The starting design is a 78-residue minibinder modelled against a 4'-phosphopantetheinyl transferase from Bacillales.

Target sequence: MPKAAAVKLPETMGMQEYDRSASFISAERRIQIDRFIRKEDANRSLFGELLARAMICRDLGVPNRDVHFVKNNYGKPLLFGHEEFHFNISHSGCWVVMIWDQNAVGIDIEQIQEIDLEIARRFFSPLENKDLISKPESERKEYFYDLWTLKESYIKALGTGLSTPLDSFSIRIKDNDKFMLDPDWESCRFTQFEIDPEYKLSVCSLGNHQPASIQIHDYKDLIDNLA

Starting design: MNKYELIEKLKKTGNVLAYAMAFFIDFFLKDPEDFEEFLEKISDELKEFFENPENYTDEEKEKLFYQFVKEYAEFGVY

A model of the two together, with the target as the first chain:
Amino acid sequence: MPKAAAVKLPETMGMQEYDRSASFISAERRIQIDRFIRKEDANRSLFGELLARAMICRDLGVPNRDVHFVKNNYGKPLLFGHEEFHFNISHSGCWVVMIWDQNAVGIDIEQIQEIDLEIARRFFSPLENKDLISKPESERKEYFYDLWTLKESYIKALGTGLSTPLDSFSIRIKDNDKFMLDPDWESCRFTQFEIDPEYKLSVCSLGNHQPASIQIHDYKDLIDNLA
Amino acid sequence: MNKYELIEKLKKTGNVLAYAMAFFIDFFLKDPEDFEEFLEKISDELKEFFENPENYTDEEKEKLFYQFVKEYAEFGVY
């Protein structure tokens, strides 16, 4: 069964809390994150990695010092030495989320924002655009983010980025629990979670027919398992 | 050039496809590190466009939009 985890970050983070948290990642990665112009970006990236390290350490029983990440040929992060451990991370606004499984997985979270749907429909297939406009106008923004997070979660699960063009496949939402992929290129399962009404959160697992489950953690607890 | 400056520049053109590029960057290159790596790897034509998008016609922006999507797909980042 695919597992997901989420943490909600505070609006502001004090420098001492940030510095203590950053001591649990590599010095090289810390230097990269410290150069981010916006503190919010640095916080999201730091806690994305800490969430991954915490879940890996807990579920695999390995010490944090033995957690090493590499990238595949398409830039997707992988856990060195554990090829059966697939994971994916996403963040938006105040949320950082992760999914992991024995099969390939993807996750996407997006804060719902105002959007020009004439622009947005250019990313969707003709069939998806038809479904979008069929919704009452007041529901289209949320439906856009449903589709977007579903499509992103699928692309991330594939691990090939946009080598699979977004308009070359369609995801149709029949009920809140039923999703259809067309063409049906991969055996996959979609799940959506409603952890915050201002966000849409979708996950995809390849070759797995069980729905994902999610657990929300206190971000402060992540480093307790890494010391 | 930072990601948020580029997004605002593209939106300010008032062009639908430049705005679409801004949304694409926002959704797919969320991590500033991924954005910076993407910028290093794209063609000089796209780099020059991103520096001065207001200097391009609507027809040129359309061509550059499809080039942007193609080059992003070849880059293979989330």

Every structure and outcome here is computed from a predicted interface, and none is measured.

The binder's second helix lays V16, Y19, F23, F24, F27 and F28 along a largely hydrophobic surface that includes the target's I115, I119, F123, W148 and L162. Just beyond that helix, the binder's K30, D31, E33 and E37 form salt bridges. Near the binder's two ends, Y4 meets target R38 and D41, and Y78 rests on target G75, K76 and P77.

What happens with F24Y in helix 2 and D31I in the following loop? The mutant ranks worse than the start. F24 lay against target F123 and L162, and D31 paired with target R29. Neither new side chain can be placed reliably, and the loss cannot be assigned to either alone.

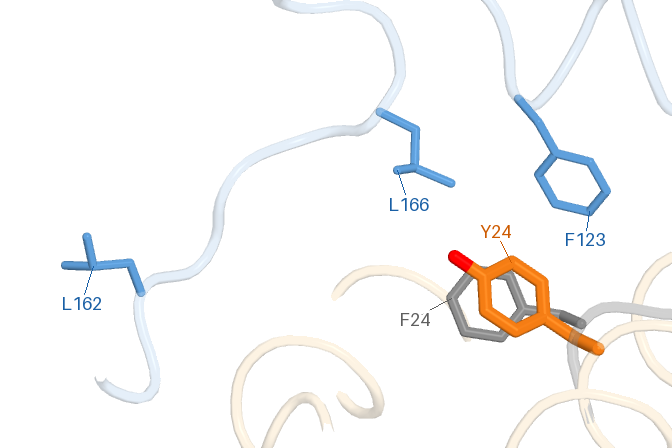
F24Y is shown with the old side chain in gray, the new one in orange, and target F123, L162 and L166 in blue. These views use one predicted model apiece and draw its polar contacts as dashes; the text goes by what most predictions agree on, which may be fewer bonds.

How does V16G, in helix 2, fare? It ranks about the same as the start. Glycine removes a side chain that touched target I119, which suggests that this contact contributes little, although the new geometry is uncertain.

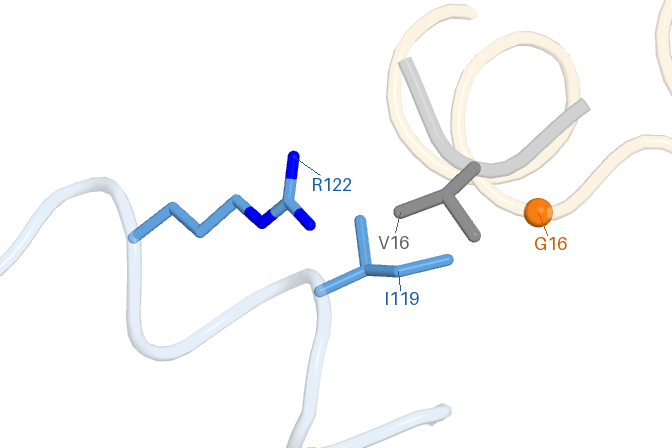
V16G is shown with target I119 and R122.

What about Y4I, in helix 1? This mutant ranks worse. Tyrosine leaned on target R38 and D41 and hydrogen-bonded to D41. Isoleucine's placement is unclear, but it cannot offer a polar group to this charged patch, which may be the cost.

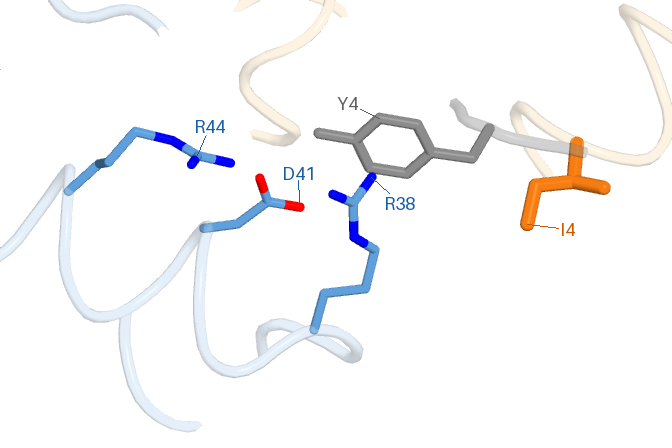
Y4I is shown with target R38, D41 and R44.

Where does K30P, in the loop after helix 2, leave the design? It ranks worse than the start. Lysine formed salt bridges with target D108 and E110, and hydrogen bonds to target S90 and the backbone of H91 and I109. Proline, whose position is unsettled, lacks that charged tip and also restricts the backbone.

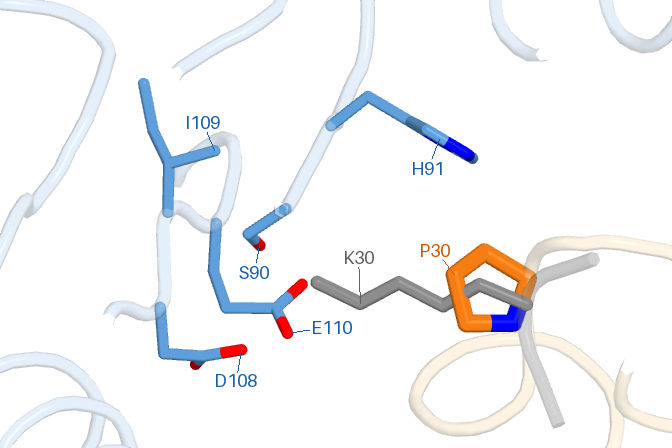
K30P is shown with target S90, H91, D108, I109 and E110.

And K30A, at the same position? The ranking is essentially unchanged. Alanine has no dependable placement either, but it cannot make lysine's side-chain bonds. Those therefore seem dispensable, and proline's penalty more likely comes from constraining the loop.

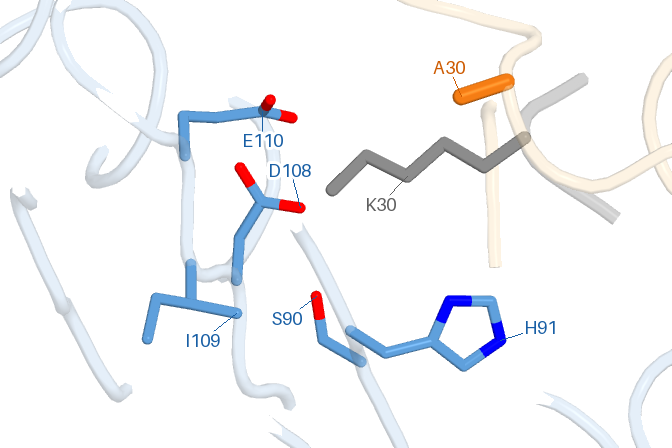
K30A is shown with target S90, H91, D108, I109 and E110.

What comes of pairing Y4D in helix 1 with F23V in helix 2? The mutant ranks about level with the start. Aspartate trades tyrosine's contacts for a salt bridge to target R38. Valine only grazes target I115 and F123, where phenylalanine sat against I115, and binder F27 shifts from target E110 to I115. Gains and losses may cancel, or each may be small.

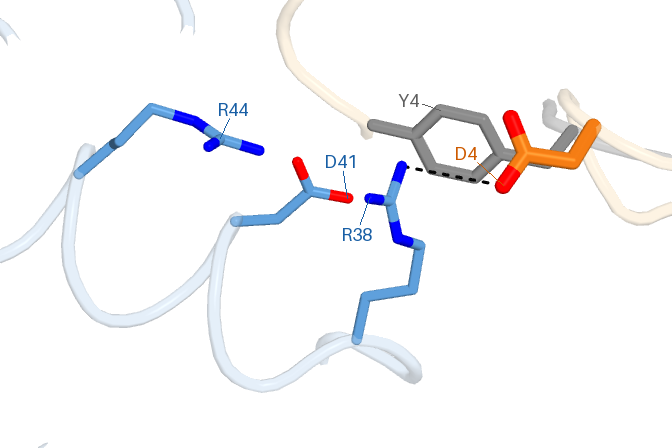
Y4D is shown with target R38, D41 and R44.

How does A73L, in helix 5, compare? It too ranks about the same. Alanine only brushed target L162 and S163, and the prediction leaves open whether the larger leucine finds anything more.

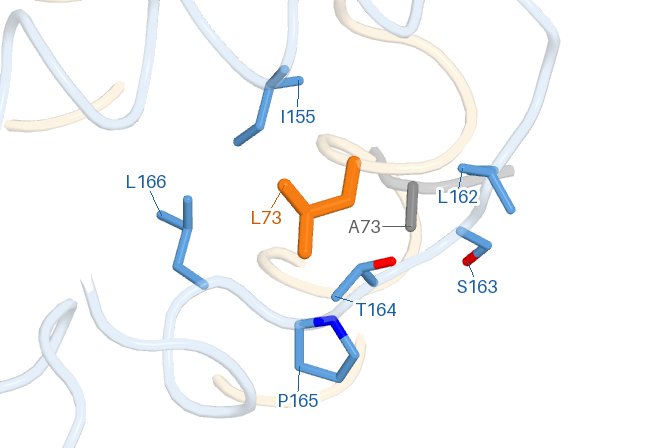
A73L is shown with target residues including L162, S163 and P165.

What does F24D do in helix 2? It ranks worse, so the start remains the running best. Aspartate's position is uncertain, but a charge is probably unwelcome where the ring lay against the target's hydrophobic F123 and L162.

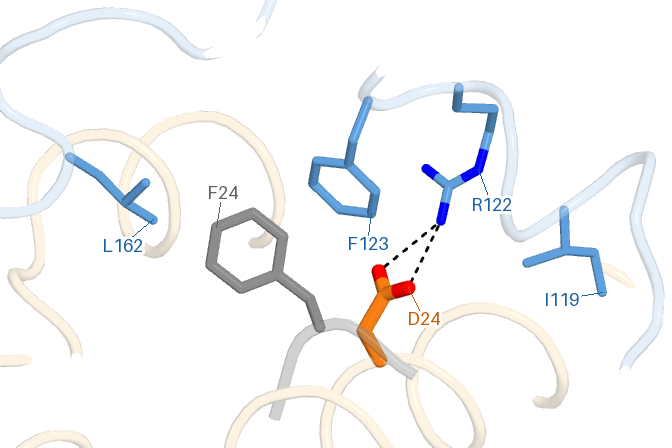
F24D is shown with target I119, R122, F123 and L162.

What if F24L is combined with A73Q? This mutant ranks better and becomes the running best. Leucine keeps the contact with target F123 and exchanges L162 for W148, while glutamine reaches target P165 from a position that previously made little contact. Both are plausible contributors, but their effects cannot be separated, and both carry forward.

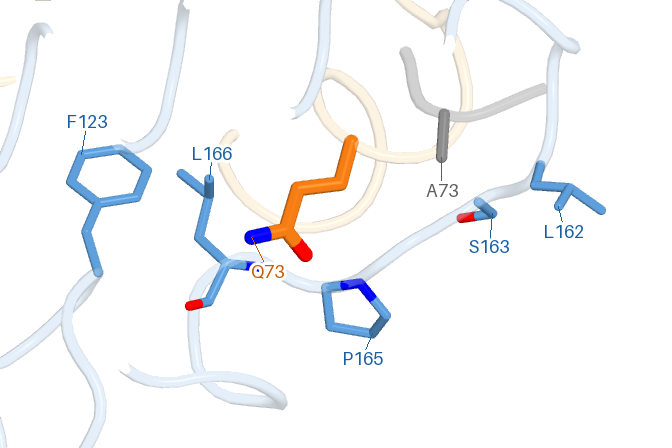
A73Q is shown with target F123, L162, S163, P165 and L166.

On that background, how does Y72L in helix 5 fare? It ranks better and is kept. In the running best, tyrosine had only a glancing contact with target E152, whereas leucine settles against L162, plausibly a better hydrophobic match. Binder V77 also gains a backbone-to-backbone hydrogen bond with L162, and binder Y19 meets target D116, although binder F27 loses target Y145.

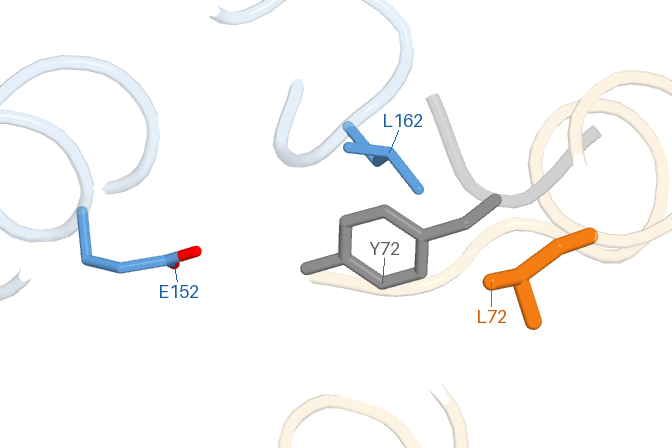
Y72L is shown with target E152 and L162.

What about F27K, in helix 2? The mutant ranks far better and takes over as the running best. Like phenylalanine, lysine lies against target E110 and W148, but it adds a salt bridge to E110. A hydrocarbon stem with a positive tip seems well suited to a site that is both aromatic and acidic. Meanwhile binder K30 gives up its bridge to E110 and its hold on target H91, and binder Y4, V16 and P32 gain contacts with target I37, I119 and R35, respectively.

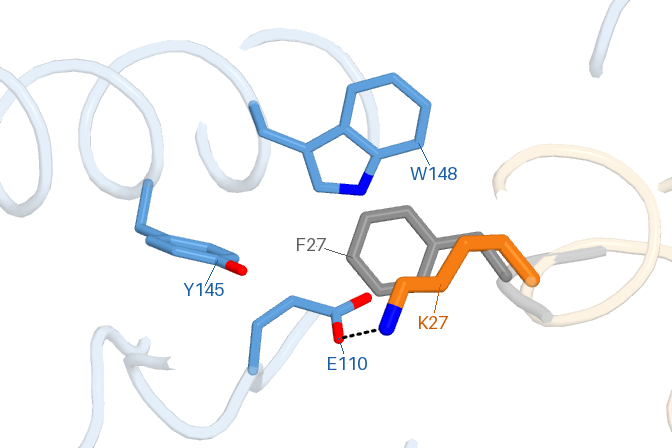
F27K is shown with target E110, Y145 and W148.

What does G76H do in the binder's C-terminal loop? It ranks about the same and is not kept. Glycine scarcely reached target Y74, while histidine rests on it and hydrogen-bonds to the backbone of target N73. Binder E33 loses its packing against target R35, but whether that offsets the gains is unclear.

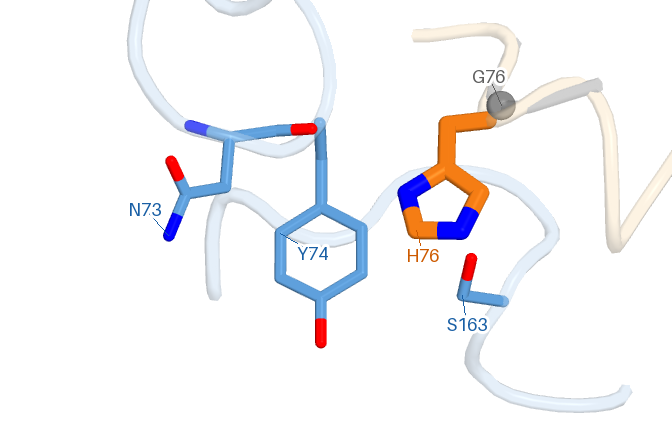
G76H is shown with target N73, Y74 and S163.

Back in the loop after helix 2, how does K30W compare? It ranks roughly level with the running best, so lysine stays. By now K30 only skims target F36 and H91. Tryptophan fits against both, as well as target D41, R44 and S45, and hydrogen-bonds to D41. These added contacts do not explain the unchanged ranking.

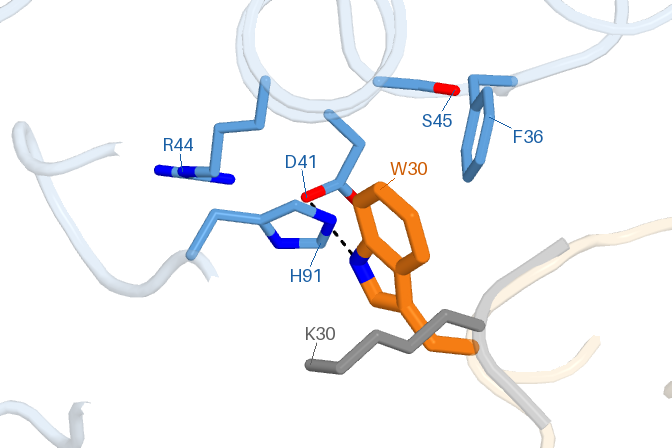
K30W is shown with target F36, D41, R44, S45 and H91.

And D31L, next door? The ranking hardly moves, and aspartate is retained. A salt bridge to target R29 gives way to packing against target F36, while binder E33 gains a hydrogen bond to target Q32. This looks like an even trade.

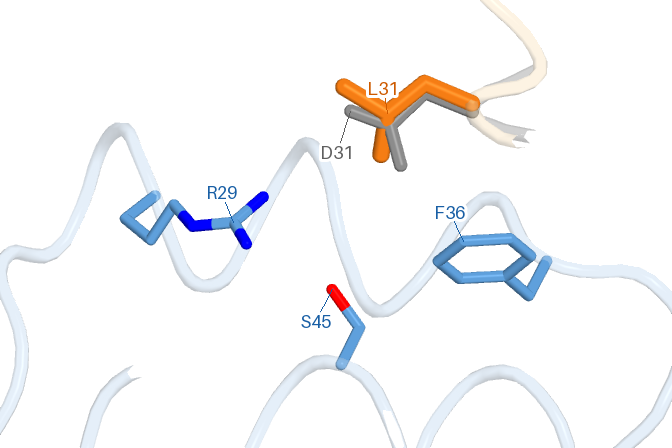
D31L is shown with target R29, F36 and S45.

What follows from K27E in helix 2 together with E36D in helix 3? The mutant ranks worse and is dropped. Glutamate still touches target W148, but it loses the salt bridge and brings negative charge close to target D108, E110 and E152. The shorter D36 also loses the bridge that E36 made to target R35. Repulsion at position 27 is a likely cause, though the pair does not isolate it.

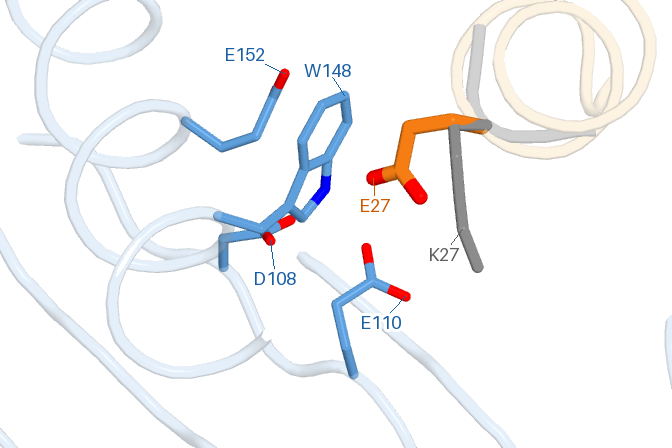
K27E is shown with target D108, E110, W148 and E152.

How does L17D, in helix 2, fare? It ranks better and is kept. Leucine simply lay against target R122, whereas aspartate forms a salt bridge with it, probably a better use of that positive charge. Binder A20, K30 and F65 also gain contacts with target R122, H91 and F123, respectively.

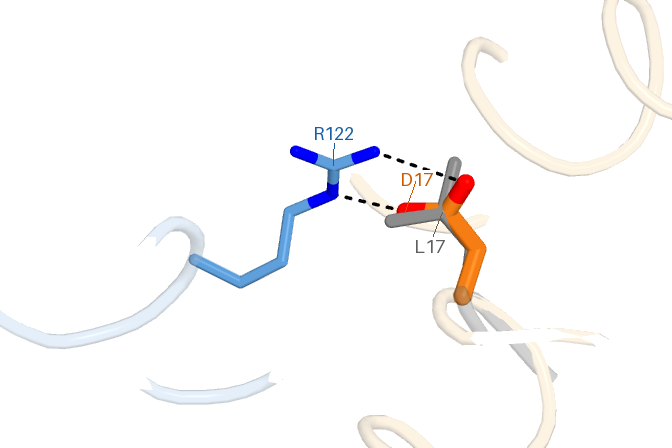
L17D is shown with target R122.

The overall best design carries L17D, F24L, F27K, Y72L and A73Q. It ranks far better than the start, and its interface is predicted with confidence.

Final design: MNKYELIEKLKKTGNVDAYAMAFLIDKFLKDPEDFEEFLEKISDELKEFFENPENYTDEEKEKLFYQFVKELQEFGVY

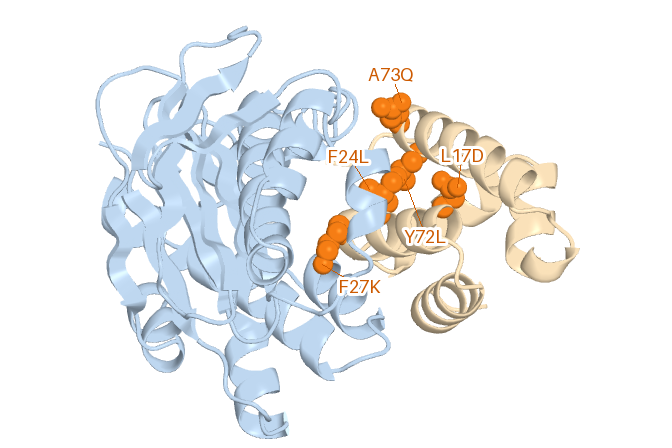
The final complex is shown with the target in pale blue, the binder in pale orange, and the side chains that differ from the start as orange spheres.

Against this target, the predictions favor a hydrophobic face on helix 2, flanked by complementary charges. Binder V16, Y19, A20, F23, L24 and F28 cover the surface around target I119, F123 and W148. Lysine at binder position 27, facing target E110, brings the largest gain, and aspartate at 17 suits target R122. Toward the C terminus, leucine is favored at 72, joining binder Q73 and V77 around target L162, while binder Y78 keeps its place by target G75 to P77. Position 4 appears to prefer a side chain able to make polar contacts with target R38 or D41.

The predictions disfavor aspartate at binder position 24, isoleucine at 4, proline at 30 and probably a negative charge at 27. Loop positions 30, 31 and 76 otherwise tolerate the single substitutions tried, but new contacts there bring no clear predicted advantage.